# Maturing a Minibinder Against Archease, Round by Round

The target is protein archease from Methanosarcinales. Both the structures and the binding outcomes described here are model outputs; none of them was measured in a laboratory.

Target sequence: MHPHNNSRNHNHLNHDRAHDRPNDHTHDSRSPPIEYLDHPADLKFRVYGETIEEAFEYAALAMFGAMIDTATVHQTETLKIDLVADDCEDLLYDFLSELLYLFEAEEIVFGWFDVKRIEERCGKYHLVACASGEEIDTDRHRFGIGVKAVTFHEMVIERTDRGYLIQAILDT

Starting design, the first template: NEAEILREMLRILRAIIQELKKLVKESGDEEVIEMLEEVEELKEVVKEELRVALLEERAEEREERRRRQ

Structure prediction before any mutation:
């Protein structure tokens, strides 16, 4: 329940200097009868937490909240997640990707996340977490957006005055 | 791609399992029970293949990220 945030932040904000946004619809006008249609299939979210652990929890909730109203998910199963990565962005990517795999492969939808700790040791980042939810119930659960993959595109993990900001894009 | 195909295979296998479970509940037919067990084993194989495919995709995405930095 923290307000914000648009922070003004450090110089460490990943600036998307973006190159490279194709923005042209015009090159088709002189071509054979071929049409390239705009087909955006991505979901971008931004979350804030007072700690990096809390921000990771909200990122997971943002991903699952796009797919289902997580308030309708009962907490009857809990899975433990342990991960090690070279930096926090890899760790976030791996965390969300593991949750997505578990949803797809084990047919468990999650509605509650507890990231117990994220610690740097010997140049690596370690995450210990639990995710809680239930087996998918096709009679009761109504799914919205389908998430195909987590991406590094425009991924931001940024310390702010009051905590941490996470931004990511999901391929849908 | 490979992960997409494996996801589709899982979706199909789950639908088949659901129907076989209904048939087992209605009749208890031993041949249907054996079919259900076999399809469930195949589903586990496909889940493992999906895990491998996704780990490969994660490694490729991580390498691509490194090249852009």
């Amino acid at each position: 329940m923290h307000p914000h945030n648009n922070s003004r932040n450090h110089n460490h904000l990943n600036h998307d200097r973006a190159h490279d946004r194709p923005n042209d619809h015009t090159h088709d006008s002189r071509s054979p009868p071929i049409e390239y249609l705009d087909h955006p299939a991505d979901l971008k979210f931004r979350v804030y937490g007072e700690t990096i652990e809390e921000a990771f929890e909200y990122a997971a909730l943002a991903m699952f909240g796009a797919m289902i109203d997580t308030a309708t998910v009962h907490q009857t199963e809990t899975l433990k997640i342990d991960l090690v990565a070279d930096d926090c962005e890899d760790l976030l990517y791996d965390f969300l990707s593991e949750l997505l795999y578990l949803f797809e492969a084990e047919e468990i939808v999650f509605g509650w996340f507890d990231v117990k700790r994220i610690e740097e040791r010997c140049g690596k980042y370690h995450l210990v977490a639990c995710a809680s939810g239930e087996e998918i119930d096709t009679d009761r659960h109504r799914f919205g957006i389908g998430v195909k993959a987590v991406t590094f595109h425009e991924m931001v993990i940024e310390r702010t005055d009051r905590g941490y900001l996470i931004q990511a894009i999901l391929d849908t | 791609n490979e992960a997409e195909i494996l996801r589709e295979m899982l979706r199909i296998l789950r639908a088949i399992i659901q129907e076989l479970k209904k048939l087992v509940k209605e009749s208890g037919d031993e041949e249907v029970i054996e079919m259900l067990e076999e399809v469930e084993e195949l589903k586990e194989v496909v889940k493992e293949e999906l895990r491998v495919a996704l780990l490969e995709e994660r490694a490729e995405e991580r390498e691509e990220r490194r090249r852009r930095q």

## Round 1: R58Y

The mutation R58Y, on the binder's helix 2, increased predicted affinity. In the template, R58 packed against the target's Y93 and S97, formed a salt bridge with target E98 and hydrogen-bonded to the backbone of S97. Y58 kept only the packing. Contact with the aromatic Y93 probably matters more here than charge, especially as the binder's R51 still paired with E98. Y58 was carried into the template.

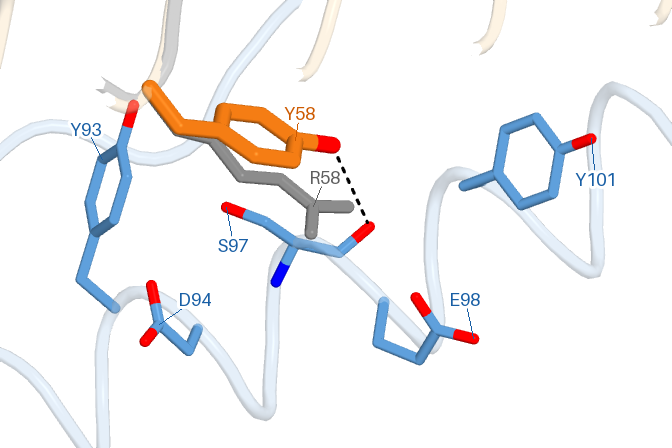
Close-up of R58Y, with the old side chain in gray, the new one in orange and target residues Y93, D94, S97, E98 and Y101 in blue. Each close-up shows one of several predicted models, with close polar atoms joined by dashes; only those that persist from model to model count as bonds in the text.

## Round 2: K47W

The mutation K47W, also on helix 2, sharply decreased predicted affinity. K47 had rested against target A105 while its charge paired with target E106. The model gave no reliable placement for the tryptophan variant, so its contacts cannot be read. A likely reason for the drop is that tryptophan is bulky and carries no charge to offer E106. The template kept K47.

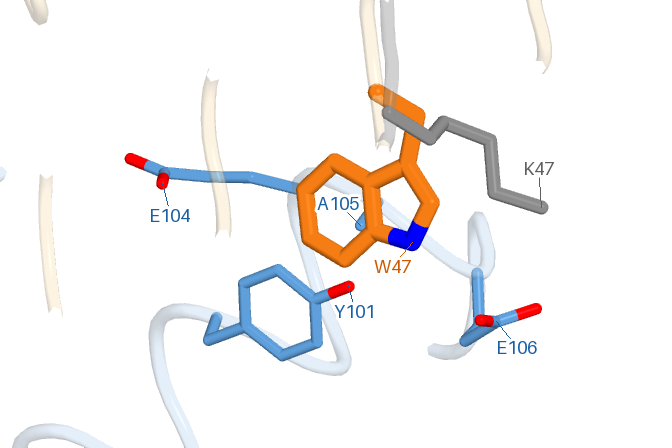
Close-up of K47W placed on the template's pose, with target residues Y101, E104, A105 and E106.

## Round 3: K43N and K47L

Two helix 2 mutations, K43N and K47L, together decreased predicted affinity, though less severely than K47W had. K43 had formed a salt bridge with target E107, and N43 made no lasting contact. L47 packed on the target's Y101 and A105 but could not replace the salt bridge with E106. The pair removed two positive charges facing acidic residues, which may explain the loss, but the two effects cannot be separated. The template was unchanged.

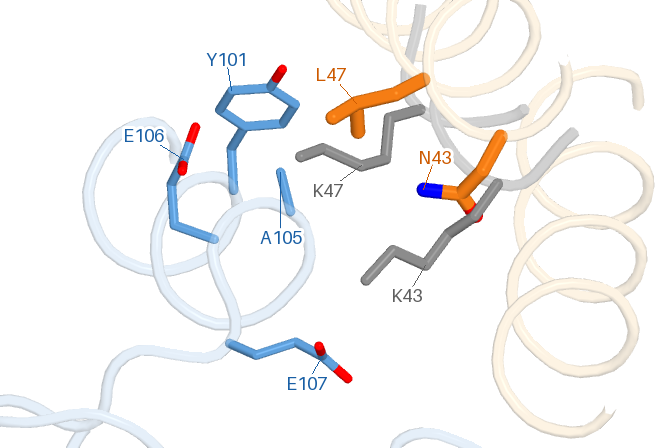
Close-up of K47L and K43N, with target residues Y101, A105, E106 and E107.

## Round 4: L54V

The mutation L54V left predicted affinity essentially unchanged. L54, on helix 2, packed on target Y101, and the smaller valine did the same. Elsewhere, the binder's E61 lost its packing on target F152, with no visible cost. Both side chains are greasy, which is probably enough for this spot beside Y101. With no gain to carry forward, the template retained L54.

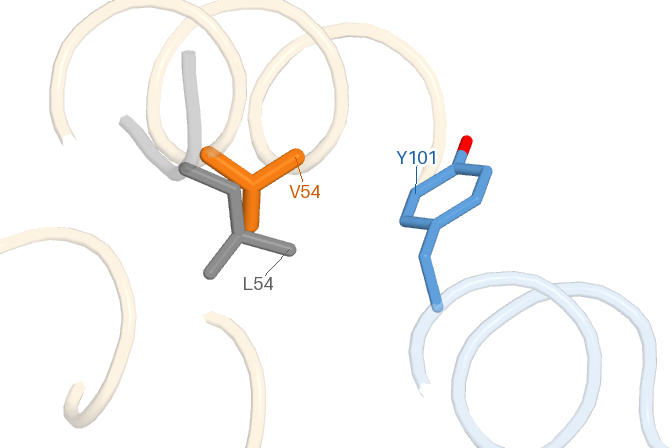
Close-up of L54V, with target residue Y101.

## Round 5: K43P and R62L

K43P and R62L, both on helix 2, were introduced together, and predicted affinity fell steeply. In the template, K43 paired with target E107, while R62 packed on target D90 and F152 and formed a salt bridge with D94. No trustworthy pose emerged for the double mutant. Proline tends to disrupt helices, and leucine cannot pair with D94, so either mutation could plausibly be at fault. Neither was kept.

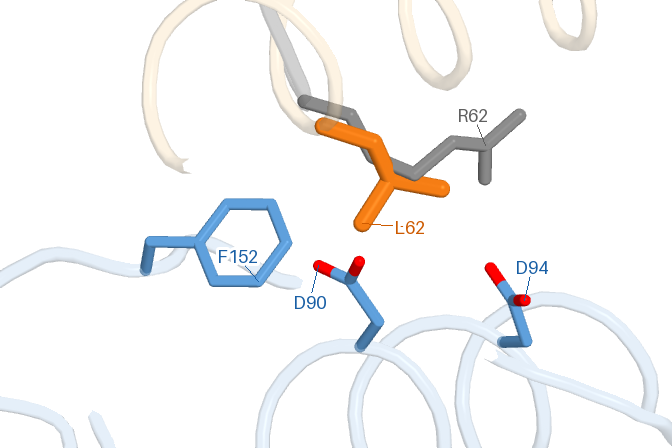
Close-up of R62L placed on the template's pose, with target residues D90, D94 and F152.

## Round 6: R14Y, R51W, R62N and R65F

This round combined R14Y on helix 1 with R51W, R62N and R65F on helix 2, and predicted affinity dropped by a large margin. R14 had bonded to the backbone of target E104 and A105 and paired with E107. R51 had paired with E98, R62 with D94, and R65 with D87, E89 and D90. The variant had no dependable modelled pose. Four positive charges were lost opposite an acidic surface, a probable cause, though no single mutation can be blamed. The template stayed put.

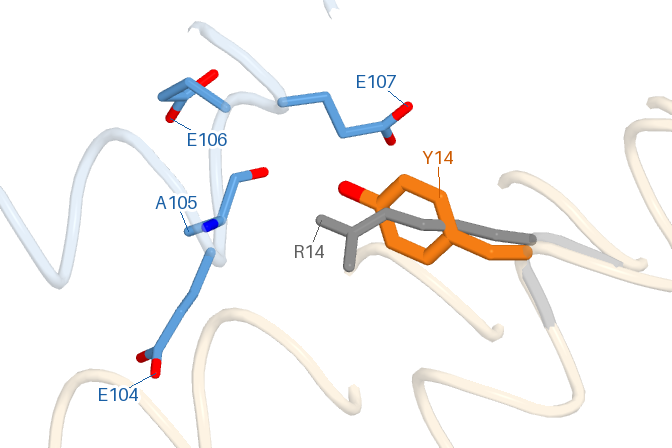
Close-up of R14Y placed on the template's pose, with target residues E104, A105, E106 and E107.

## Round 7: R51Q and R65M

R51Q and R65M, a smaller set on helix 2, also brought a large decrease in predicted affinity. R51 packed on target Y101 and paired with E98; R65 paired with D87, E89 and D90 and packed on E89 and F152. The model could not place the variant with confidence. Glutamine is polar but uncharged and methionine is greasy, so neither could supply the lost salt bridges. The round does not show which loss weighed more, and both arginines remained in the template.

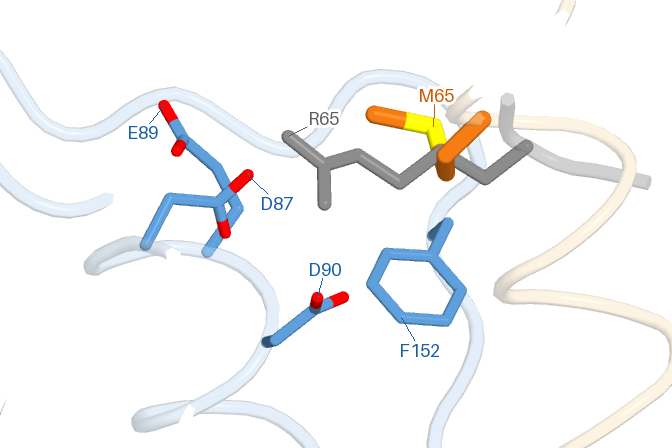
Close-up of R65M, with target residues D87, E89, D90 and F152.

## Round 8: E61L and R65L

With E61L and R65L on helix 2, predicted affinity again decreased greatly. E61 had packed on target Y93 and F152 without a salt bridge, whereas R65 had served the acidic cluster of D87, E89 and D90. The double mutant's contacts could not be resolved. Losing the charge at position 65 is a reasonable suspect, but E61L was not tested alone. The template did not change.

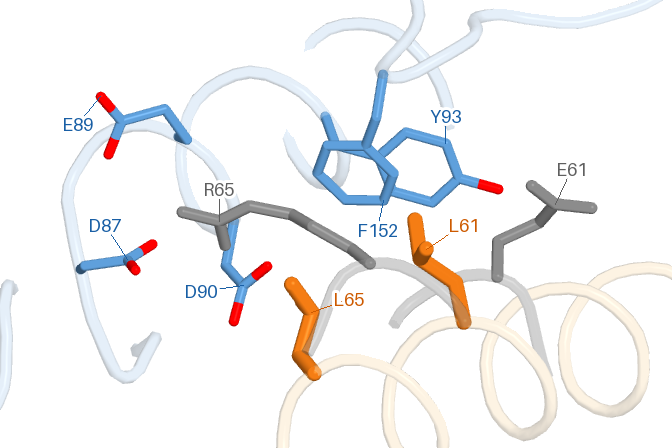
Close-up of R65L and E61L placed on the template's pose, with target residues D87, E89, D90, Y93 and F152.

## Round 9: E61Q and R62K

E61Q and R62K, neighbors on helix 2, together increased predicted affinity. Q61 kept the packing on target Y93 and F152. K62 held the salt bridge with target D94 and the packing on D90 and F152, and added contact with Y93. Removing the binder's negative charge at position 61 may have eased repulsion from nearby target acids, while K62 preserved the useful positive one. The two contributions remain entangled. Both mutations joined the template.

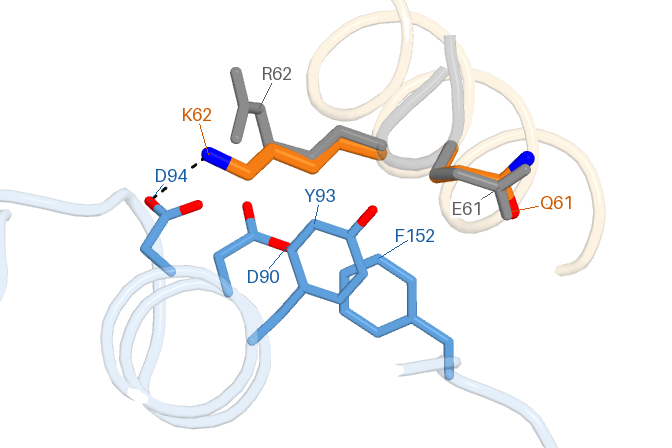
Close-up of R62K and E61Q, with target residues D90, Y93, D94 and F152.

## Round 10: L50F, R51K, Y58F and K62Q

Four helix 2 mutations, L50F, R51K, Y58F and K62Q, produced a large decrease in predicted affinity. L50 and R51 had both packed on target Y101, with R51 also pairing with E98. Y58 had packed on Y93 and S97, and K62 had paired with D94. The new arrangement could not be modelled reliably. K62Q removed a charge opposite D94, which may have contributed, but the other three cannot be cleared. All four were dropped.

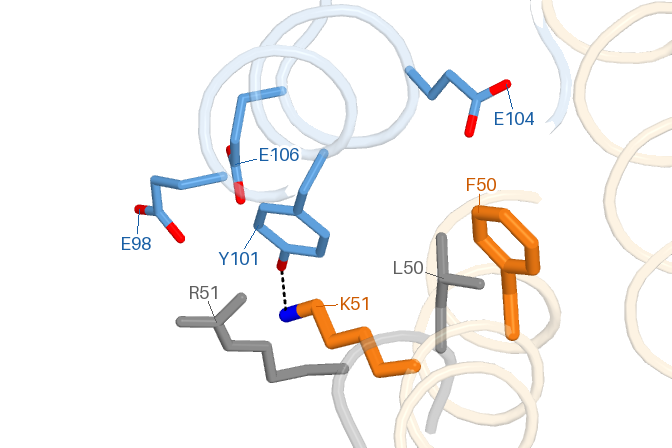
Close-up of R51K and L50F, with target residues E98, Y101, E104 and E106.

## Round 11: A3P

The mutation A3P, near the start of helix 1, made no real difference to predicted affinity. Neither alanine nor proline had a steady contact with the target, which fits the flat result. The template kept A3.

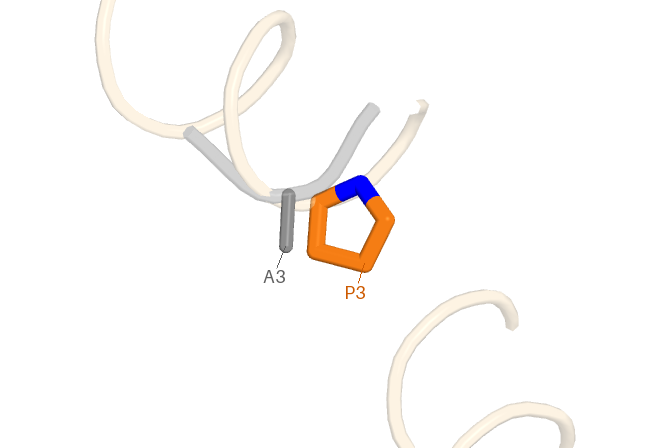
Close-up of A3P, where no target residue lies close enough to be drawn.

## Round 12: L50Q, K62Q, R65H and R66I

L50Q, K62Q, R65H and R66I, all on helix 2, sent predicted affinity sharply down. L50 had packed on target Y101. The other three had faced acids: K62 paired with D94, R65 with D87, E89 and D90, and R66 with D86 and D90. No confident placement was available for the variant. Glutamine and isoleucine are uncharged and histidine is mostly so near neutral pH, so weakened charge pairing is a likely factor. The mutations were discarded as a group.

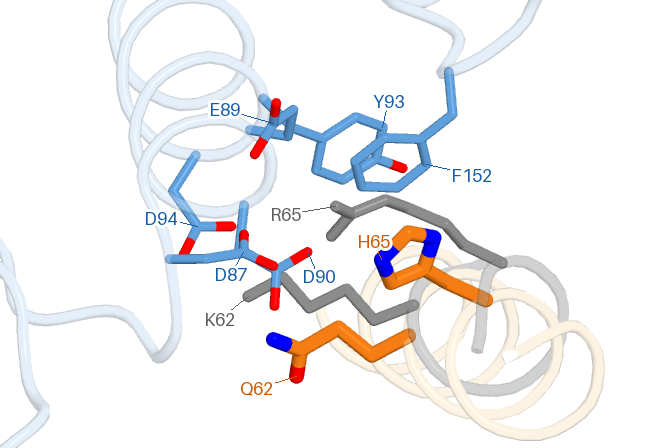
Close-up of R65H and K62Q placed on the template's pose, with target residues D87, E89, D90, Y93, D94 and F152.

## Round 13: R14K, R51K, E57Y and R65L

R14K on helix 1, with R51K, E57Y and R65L on helix 2, caused another large fall in predicted affinity. R14 and R51 kept their positive charge as lysines, but R65L gave up the one facing D87, E89 and D90. E57 had only grazed target Y93. Since the variant's pose was unreliable, the contacts do not settle the cause; the lost charge at position 65 is one candidate. The template was left alone.

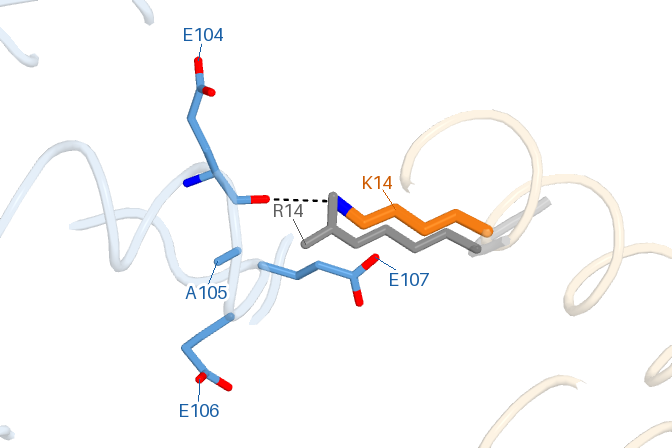
Close-up of R14K, with target residues E104, A105, E106 and E107.

## Round 14: K43A, L50Y, E57F and Y58L

K43A, L50Y, E57F and Y58L, all on helix 2, together increased predicted affinity. A43 gave up the salt bridge with target E107. Y50 still packed on Y101 and now reached A105 too. F57 touched Y93 only lightly, as E57 had, and L58 retained the packing on Y93 and S97. Elsewhere, the binder's R11 gained a salt bridge with target E104. Broader nonpolar contact, notably from Y50, may explain the gain, but the four were never separated. All entered the template.

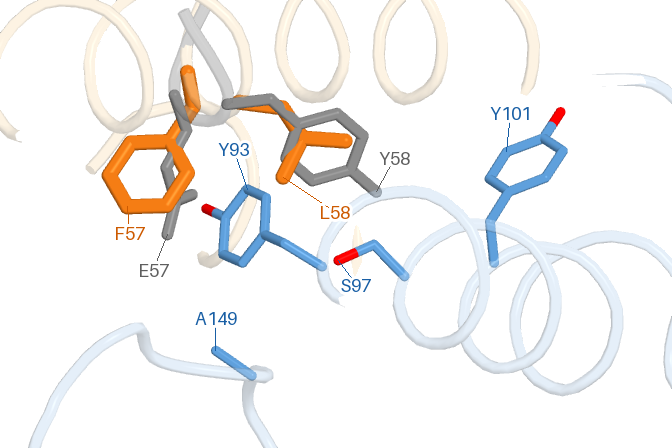
Close-up of Y58L and E57F, with target residues Y93, S97, Y101 and A149.

## Round 15: V45I

The mutation V45I, on helix 2, left predicted affinity about where it was. Neither side chain had a steady contact with the target. The binder's R66 lost its packing on target D86 and its salt bridge with D87, yet the prediction hardly moved. Swapping one greasy side chain for a similar one away from the interface would be expected to matter little. V45 stayed in the template.

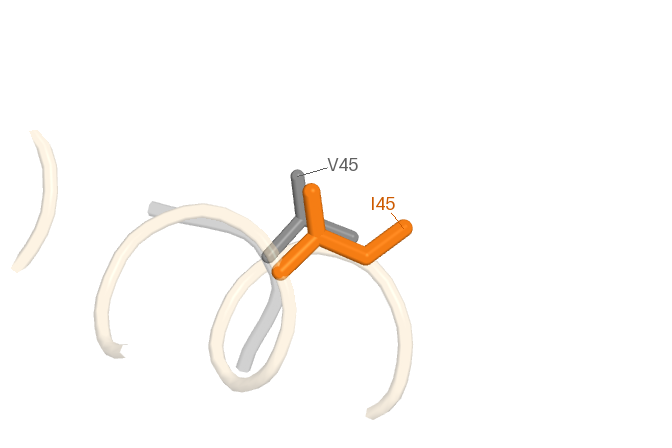
Close-up of V45I, where no target residue lies close enough to be drawn.

## Round 16: R7Y, Y50I, R51F and K62I

R7Y on helix 1, joined by Y50I, R51F and K62I on helix 2, greatly decreased predicted affinity. R7 had packed on target E104 and K148 and hydrogen-bonded to the backbone of K148. Y50 had packed on Y101 and A105, R51 had paired with E98, and K62 with D94. The variant's pose could not be trusted. Three positive charges disappeared at once, a plausible reason for the fall, though Y50I may have added to it. The template was retained.

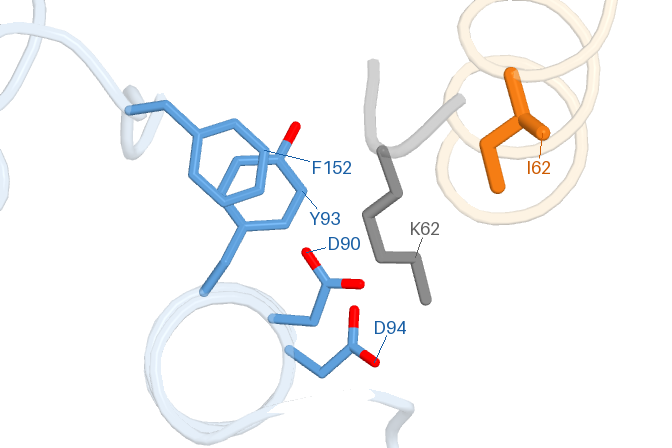
Close-up of K62I placed on the template's pose, with target residues D90, Y93, D94 and F152.

## Round 17: E4D, R7T, K47M and L58V

E4D and R7T on helix 1, together with K47M and L58V on helix 2, strongly decreased predicted affinity. E4 had made only slight contact with target K148, while R7 had touched E104 and K148. K47 had paired with E106, and L58 had packed on Y93 and S97. No reliable pose was found. R7T and K47M both removed positive charge near target acids, which may account for much of the drop, but the set was not split. None of the four was adopted.

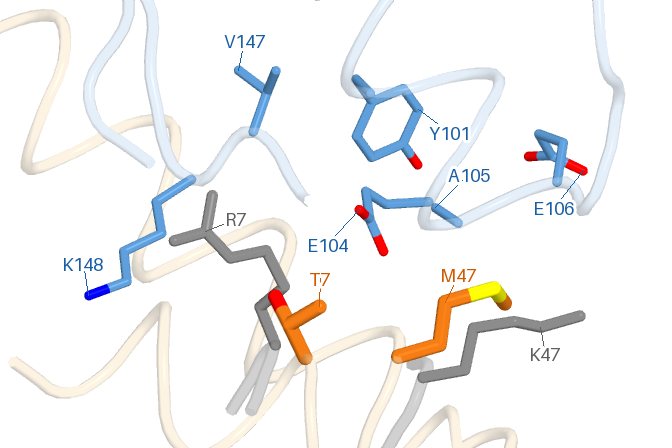
Close-up of K47M and R7T, with target residues Y101, E104, A105, E106, V147 and K148.

## The design that came through

The best design was the template from round 14. It differs from the start by K43A, L50Y, E57F, R58L, E61Q and R62K, and its predicted affinity is much higher than the starting design's.

Final design: NEAEILREMLRILRAIIQELKKLVKESGDEEVIEMLEEVEELAEVVKEEYRVALLEFLAEQKEERRRRQ

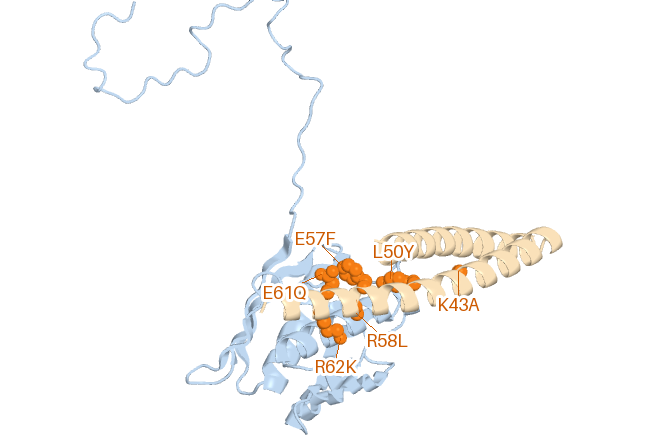
The whole final complex, with the target in pale blue, the binder in pale orange and the side chains that differ from the start as orange spheres.

## What this target wants from a binder

The predictions favor a positively charged binder face against archease's acidic surface. On helix 2, position 62 should carry lysine or arginine for target D94, and position 65 arginine for D87, E89 and D90. Every set that removed either charge fell sharply, although none tested the loss alone. R51, facing E98 and Y101, also looks worth keeping: even lysine appeared there only in failing sets. R66, R14 and R7 deserve similar, more tentative caution.

Position 47 has firmer evidence. Lysine suits A105 and E106, and tryptophan alone was predicted to be very harmful. The charge at position 43 seems dispensable, since alanine was part of an improving set, but proline is best avoided there.

Between the charges, the target's Y93 and Y101 favor packing. Tyrosine at position 58 helped by itself, and leucine later belonged to a winning set. Position 54 accepted leucine or valine, and position 50 did well with tyrosine in combination. Glutamine at position 61 is a sensible choice, though it was tested only alongside R62K. Positions 3 and 45 tolerated the changes tried and offer little leverage.